Replacements in a minibinder against a Prevotella AraC/XylS-type helix-turn-helix domain

The binder covers a helical surface of its target, an HTH araC/xylS-type domain-containing protein from Prevotella. A stretch of leucines and tyrosines, flanked by charged side chains, lies beside a polar helix near the C-terminus. The 76-residue minibinder meets this surface mainly with its first and third helices. All structures and binding outcomes here come from computation, not measurement.

Target sequence: MLLEIQFQYLFDYRMRLAVLYLLDSDMAINDIGIKLGYDYQSHFCTAFKRKYGVSPIEYRAMQHAQDAKHEDV

Starting binder: SEMEVIAILNYLADILIEGRRQNTLTEDELDTIESILERIKRDSEFSPEVYEFIDLILSVVERIRRRVRRRRRRQQ

Predicted structure:
Amino acid sequence: MLLEIQFQYLFDYRMRLAVLYLLDSDMAINDIGIKLGYDYQSHFCTAFKRKYGVSPIEYRAMQHAQDAKHEDV
Amino acid sequence: SEMEVIAILNYLADILIEGRRQNTLTEDELDTIESILERIKRDSEFSPEVYEFIDLILSVVERIRRRVRRRRRRQQ
């Protein structure tokens, strides 16, 4: 019960890797999912949205808007 | 243990993610995170997935460091 929650947190590093790829590369969403072991983009997007509340595309778009606010273009 | 290291890596990644989003990371914080990761990688043995996670975090640290340096130069 508590141990299962700890295991899920400990093994959920793939979603953190996904965020890092989204922030620091132009890698396509499908390619990120494949690299992280998802056979289908929809499964990756569902897992990502469950953890972060938005889709991978939305997450990347939000960060691009944030970067434009803080950076000379 | 490997599970404890994964928890540490998740924590460091969260610091990087939030600091990158808020644009608040300093070079000293990045240097500290890098030092911790290099020590972990050197002092223990892990599954390939854990090494990949460490190496990805290190690559992100370097990208953020370059971003921080560019921003400081432009503001001078």

Each trial is made on the template, the best design so far, and compared with it. Replacements always refer to the binder.

The first trial is p.Phe53Tyr in helix 3, where the phenylalanine rests against target Tyr13 and Leu17. Here the replacement keeps predicted binding steady. Tyrosine touches the same pair, so either ring seems to serve, and the template stays.

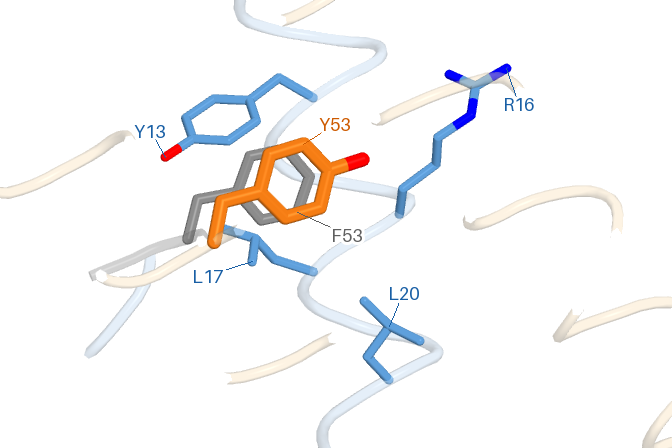
The p.Phe53Tyr replacement near target Tyr13, Leu17 and Leu20, with the old side chain gray, the new one orange and target residues blue. These views use one predicted model apiece and draw its polar contacts as dashes; the description keeps to bonds found in a majority of the models.

In helix 1, p.Met3Gln replaces a methionine lying against target Phe7. Following this replacement, modelled binding is essentially unaltered. Glutamine only grazes target Gln6, suggesting that the hydrophobic contact contributes little. Met3 stays.

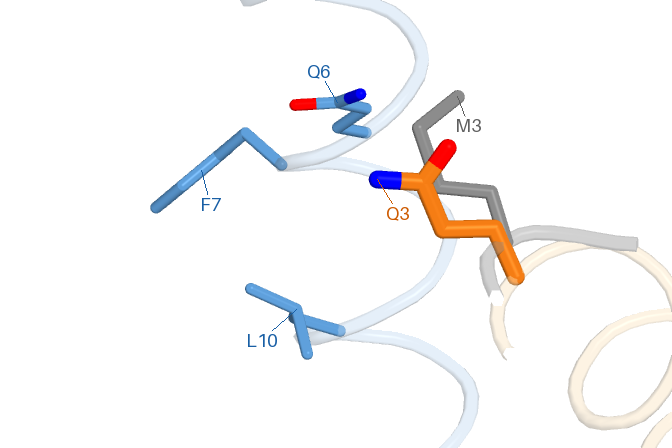
The p.Met3Gln replacement with target Gln6, Phe7 and Leu10.

Near the end of helix 3, p.Arg74Gly removes a side chain that brushes target Glu71. If edited this way, the binder is expected to bind about as strongly. Glycine makes no lasting contact, and binder Arg67 loses its salt bridge to target Glu71, so both interactions look dispensable. The template is unchanged.

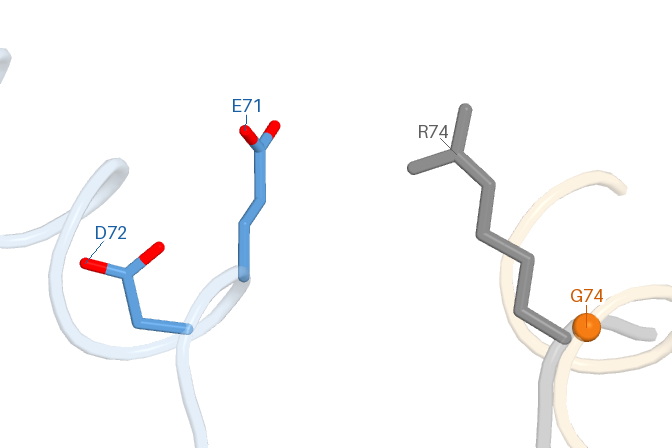
The p.Arg74Gly replacement with target Glu71 and Asp72.

Next comes p.Arg20Lys/p.Phe53Tyr. Arg20, in helix 1, lies on target Leu23 and forms a salt bridge with target Asp67, while Phe53 covers target Tyr13 and Leu17. I'd call this pair a predicted winner, and it becomes the template. Lysine keeps arginine's contacts and adds hydrogen bonds to target Gln63 and, through backbone, Gln66, which binder Arg21 gives up. Tyr53 also reaches target Leu20. Since tyrosine alone was neutral, lysine's compact charged tip probably helps, though the two may cooperate.

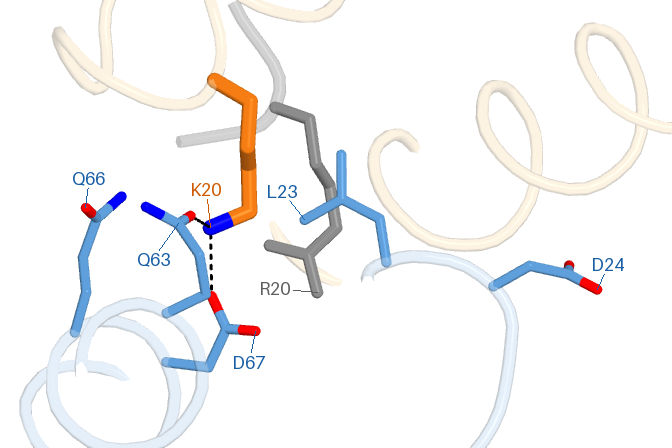
The p.Arg20Lys replacement with target Leu23, Gln63, Gln66 and Asp67.

The set p.Ile17Val/p.Lys20Ala/p.Tyr53Phe alters both of those positions and Ile17, which sits in helix 1 against target Arg16 and Val19. With these replacements, the binder is predicted to grip far worse, and they are dropped. No reliable pose emerges. Shortening two helix 1 side chains plausibly removes packing and polar bonds at once, but their shares cannot be separated.

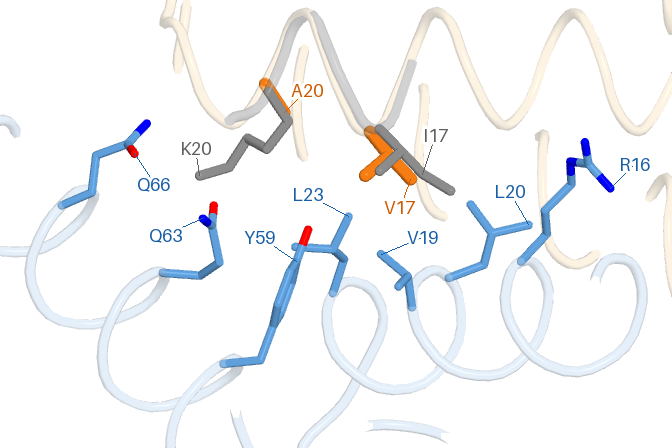
The p.Ile17Val/p.Lys20Ala replacements laid onto the template's pose, near target Arg16, Val19, Leu23 and Gln63.

Helix 3 receives p.Leu56Met/p.Arg63Asn/p.Arg74Asn. Leu56 touches target Leu20, Tyr21 and Asp24; Arg63 bonds to both the charge and backbone of target Asp24; Arg74 hydrogen-bonds to target Glu71's backbone. Against the template, this set underperforms in the prediction and is discarded. Met56 adds target Leu17 while binder Tyr53 loses it, Asn63 hardly reaches target Asp24, and Asn74 lies on target Val73. Rearranged packing or weaker polar bonding could be responsible.

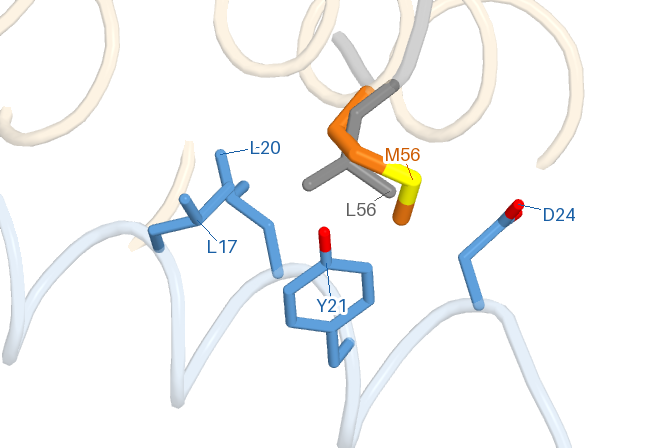
The p.Leu56Met replacement with target Leu17, Leu20, Tyr21 and Asp24.

In p.Leu16Ala/p.Arg67Gln, the helix 1 leucine only skims target Leu20, while the helix 3 arginine forms salt bridges with target Asp67 and Glu71. Here the pair lowers predicted binding and is not kept. Alanine loses contact, and glutamine offers a hydrogen bond to target Asp67. The lost charge may matter, but so may leucine's support of the binder's own fold.

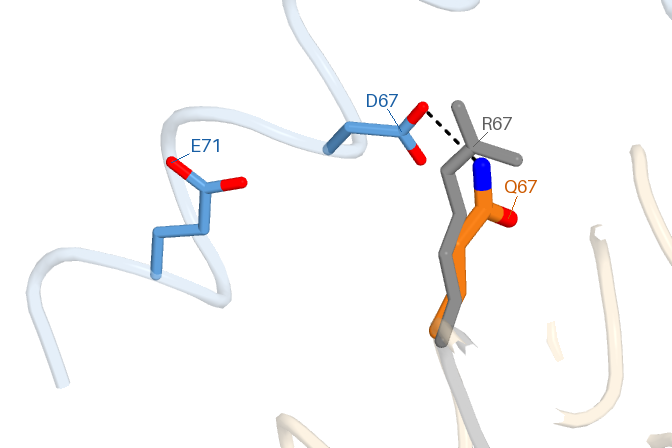
The p.Arg67Gln replacement with target Asp67 and Glu71.

The replacement p.Ser59Tyr changes a helix 3 serine that hydrogen-bonds to target Asp24. Following it, computed binding is sharply reduced, so serine stays. Tyrosine scarcely meets the aspartate, and binder Leu56, Val60 and Arg63 each lose a contact around target Leu23 and Asp24. A rigid, uncharged ring probably fits badly here and disturbs its neighbours.

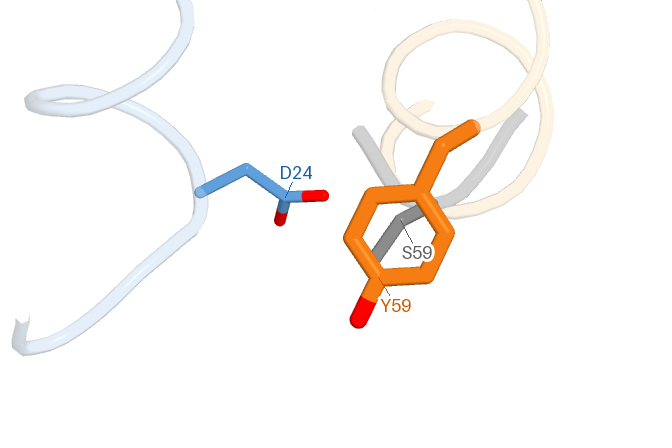
The p.Ser59Tyr replacement with target Asp24.

Farther along helix 3, p.Arg71Ser shortens a side chain resting on target His70. If so edited, the binder is predicted to bind about as strongly. Serine keeps only a glancing contact, which suggests that this packing is optional. The template stands.

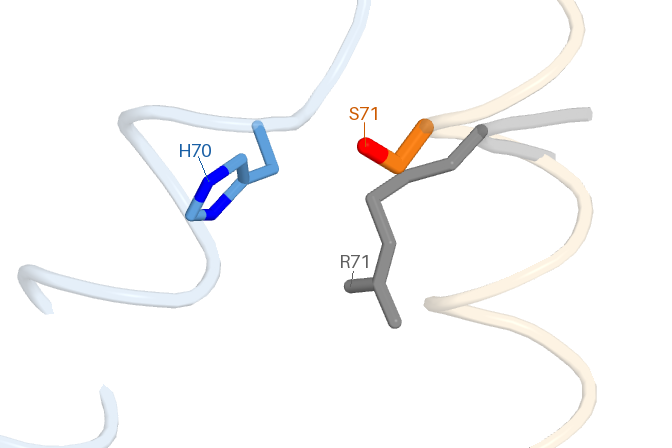
The p.Arg71Ser replacement with target His70.

Now p.Arg63Asn is tried alone, replacing the arginine's salt bridge and backbone hydrogen bond to target Asp24. I'd call it neutral for predicted binding, and Arg63 remains. Asparagine hydrogen-bonds to the aspartate's side chain and backbone, apparently an adequate substitute. The earlier triple's loss therefore seems to involve Met56 or Asn74, perhaps in combination with Asn63.

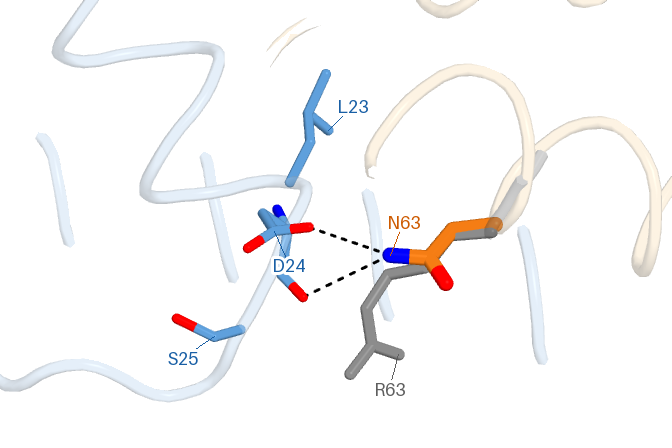
The p.Arg63Asn replacement with target Leu23, Asp24 and Ser25.

In helix 1, p.Asn10Tyr/p.Ile17Thr changes two residues that flank target Arg16, with Ile17 also touching target Val19. With this pair, the binder's modelled grip is much worse, and the template is retained. No dependable pose is found. Tyrosine may crowd the arginine, or threonine may be too small and polar for the isoleucine's place.

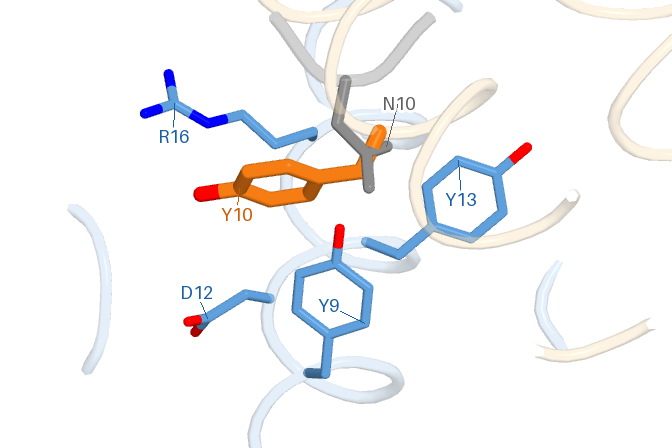
The p.Asn10Tyr replacement with target Tyr9, Tyr13 and Arg16.

The pair p.Lys20Arg/p.Arg70Asn changes the lysine bound to target Leu23, Gln63, Gln66 and Asp67, and a helix 3 arginine that grazes target Glu71. Relative to the template, it is predicted to underperform and is set aside. Arg20 cedes the target Gln66 bond to binder Arg21, binder Val60 leaves target Leu23, and Asn70 has no stable partner. This fits a preference for lysine at position 20, although Asn70 may contribute.

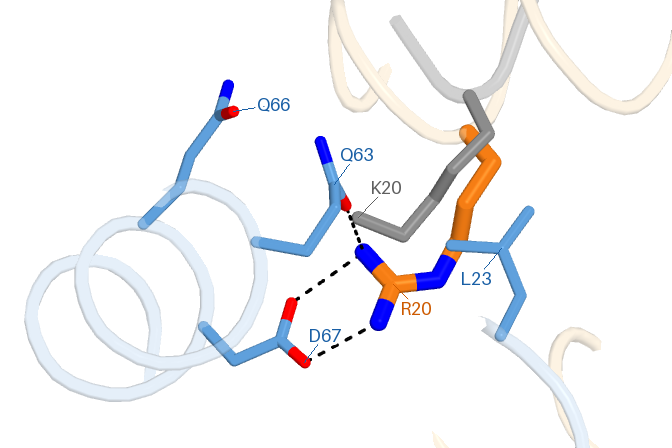
The p.Lys20Arg replacement with target Leu23, Gln63, Gln66 and Asp67.

With p.Asn10Ala/p.Arg74Ala, the old residues lie against target Arg16 and bond to target Glu71's backbone, respectively. Here the pair greatly lowers predicted binding and is dropped. The complex cannot be placed with confidence. Because an earlier template tolerated glycine at 74, losing Asn10 is the likelier cause, though it is never tested alone.

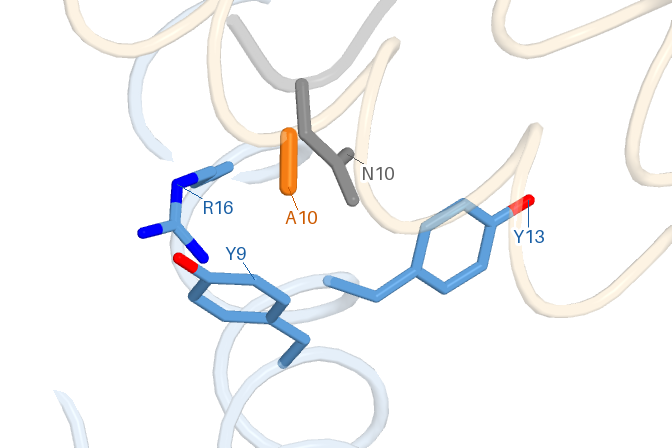
The p.Asn10Ala replacement with target Tyr9, Tyr13 and Arg16.

In the loop after helix 1, p.Asn23Asp replaces an asparagine that touches target Gln66 and hydrogen-bonds to target His70. Following this replacement, predicted binding is enhanced, making it the new template. Aspartate retains both contacts and also packs against the histidine. Its carboxylate is probably a better partner for that ring, especially if the histidine carries some positive charge.

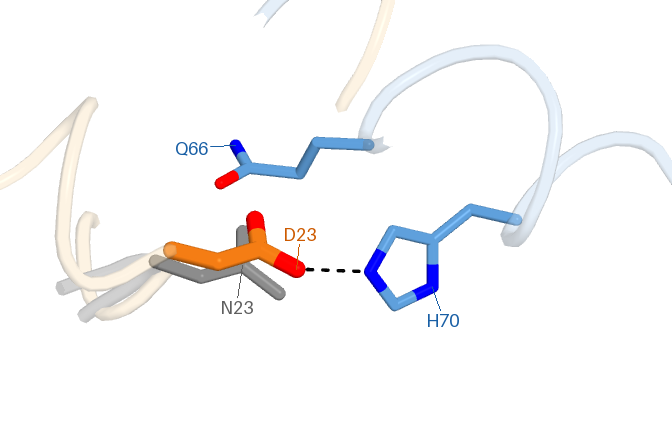
The p.Asn23Asp replacement with target Gln66 and His70.

The replacement p.Ile17Asp changes an isoleucine now nestled against target Arg16, Val19 and Leu20. If edited this way, the binder is expected to bind far less strongly, so Ile17 stays. No trustworthy pose results. Despite the nearby arginine, the site seems to need a full hydrophobic side chain, consistent with the losses in the sets containing valine and threonine.

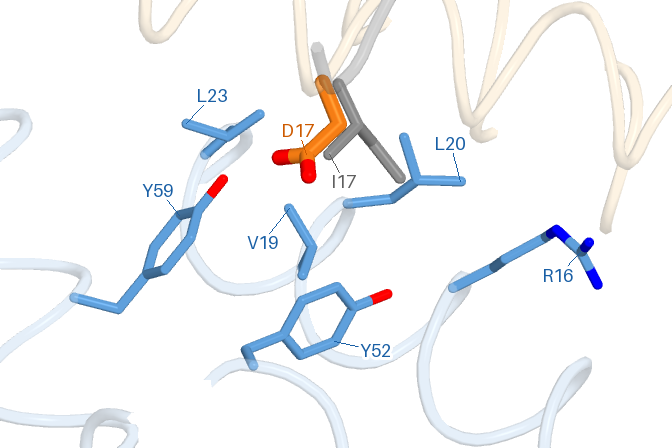
The p.Ile17Asp replacement laid onto the template's pose, near target Arg16, Val19, Leu20 and Leu23.

The replacement p.Met3Gln returns, this time on a template where methionine has no persistent target contact. I'd call it neutral again for modelled binding, and it is not adopted. Glutamine likewise finds no partner. Binder Arg74 gains a hydrogen bond to target His70's backbone, without evident benefit.

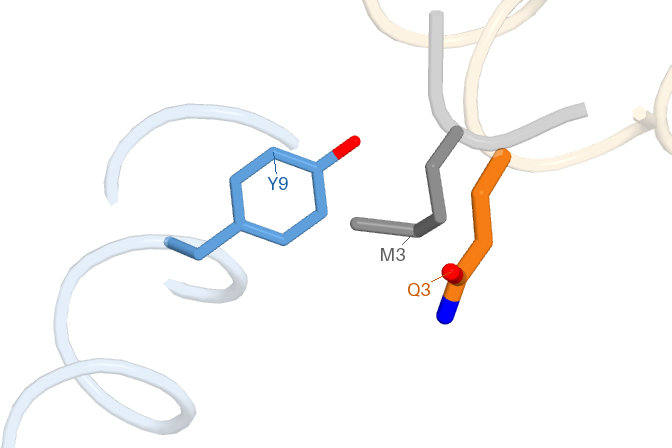
The p.Met3Gln replacement with target Tyr9.

Helix 3 takes p.Ser59Arg/p.Arg67Gln/p.Arg71Lys. Ser59 hydrogen-bonds to target Asp24, Arg67 forms a salt bridge with target Asp67, and Arg71 rests on target His70. With this set, the binder is predicted to grip better, and it becomes the template. Arg59 lies along target Asp24 and forms a salt bridge, while Gln67 keeps only packing against target Asp67. Lys71 stays on target His70, joined by binder Arg70 and Arg74. Unlike tyrosine, a flexible cation plausibly suits position 59, but no variant isolates its contribution.

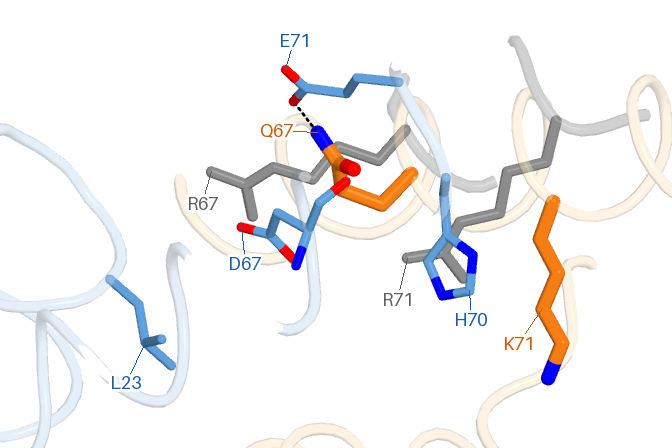
The p.Arg67Gln/p.Arg71Lys replacements with target Asp67, His70 and Glu71.

This design is the best overall, with a confidently modelled interface and far better predicted binding than the start. It carries p.Arg20Lys/p.Asn23Asp/p.Phe53Tyr/p.Ser59Arg/p.Arg67Gln/p.Arg71Lys.

Final binder: SEMEVIAILNYLADILIEGKRQDTLTEDELDTIESILERIKRDSEFSPEVYEYIDLILRVVERIRRQVRRKRRRQQ

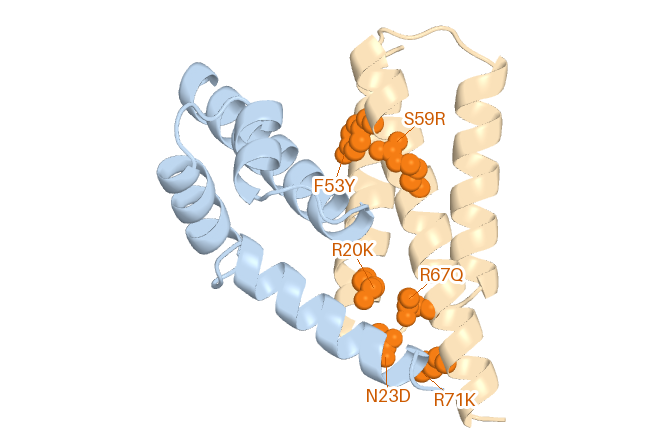
The whole final complex, with the target pale blue, the binder pale orange and side chains that differ from the start as orange spheres.

The predictions favor a hydrophobic centre edged by well-matched polar groups. On helix 1, keep Ile17 against target Arg16 and Val19, with Asn10 and Asp14 also meeting that arginine. Lys20 appears to suit target Gln63, Gln66 and Asp67, and the loop's Asp23 suits target His70. On helix 3, an aromatic ring at 53, Leu56 and Val60 cover the target's leucines, while hydrogen-bond donors at 59 and 63 engage target Asp24, both arginine in the best design. Binder positions 3, 71 and 74 look permissive. The predictions argue against an acid at 17 or tyrosine at 59 and, less certainly because these changes came in sets, against shrinking 17 or 20 or putting alanine or tyrosine at 10.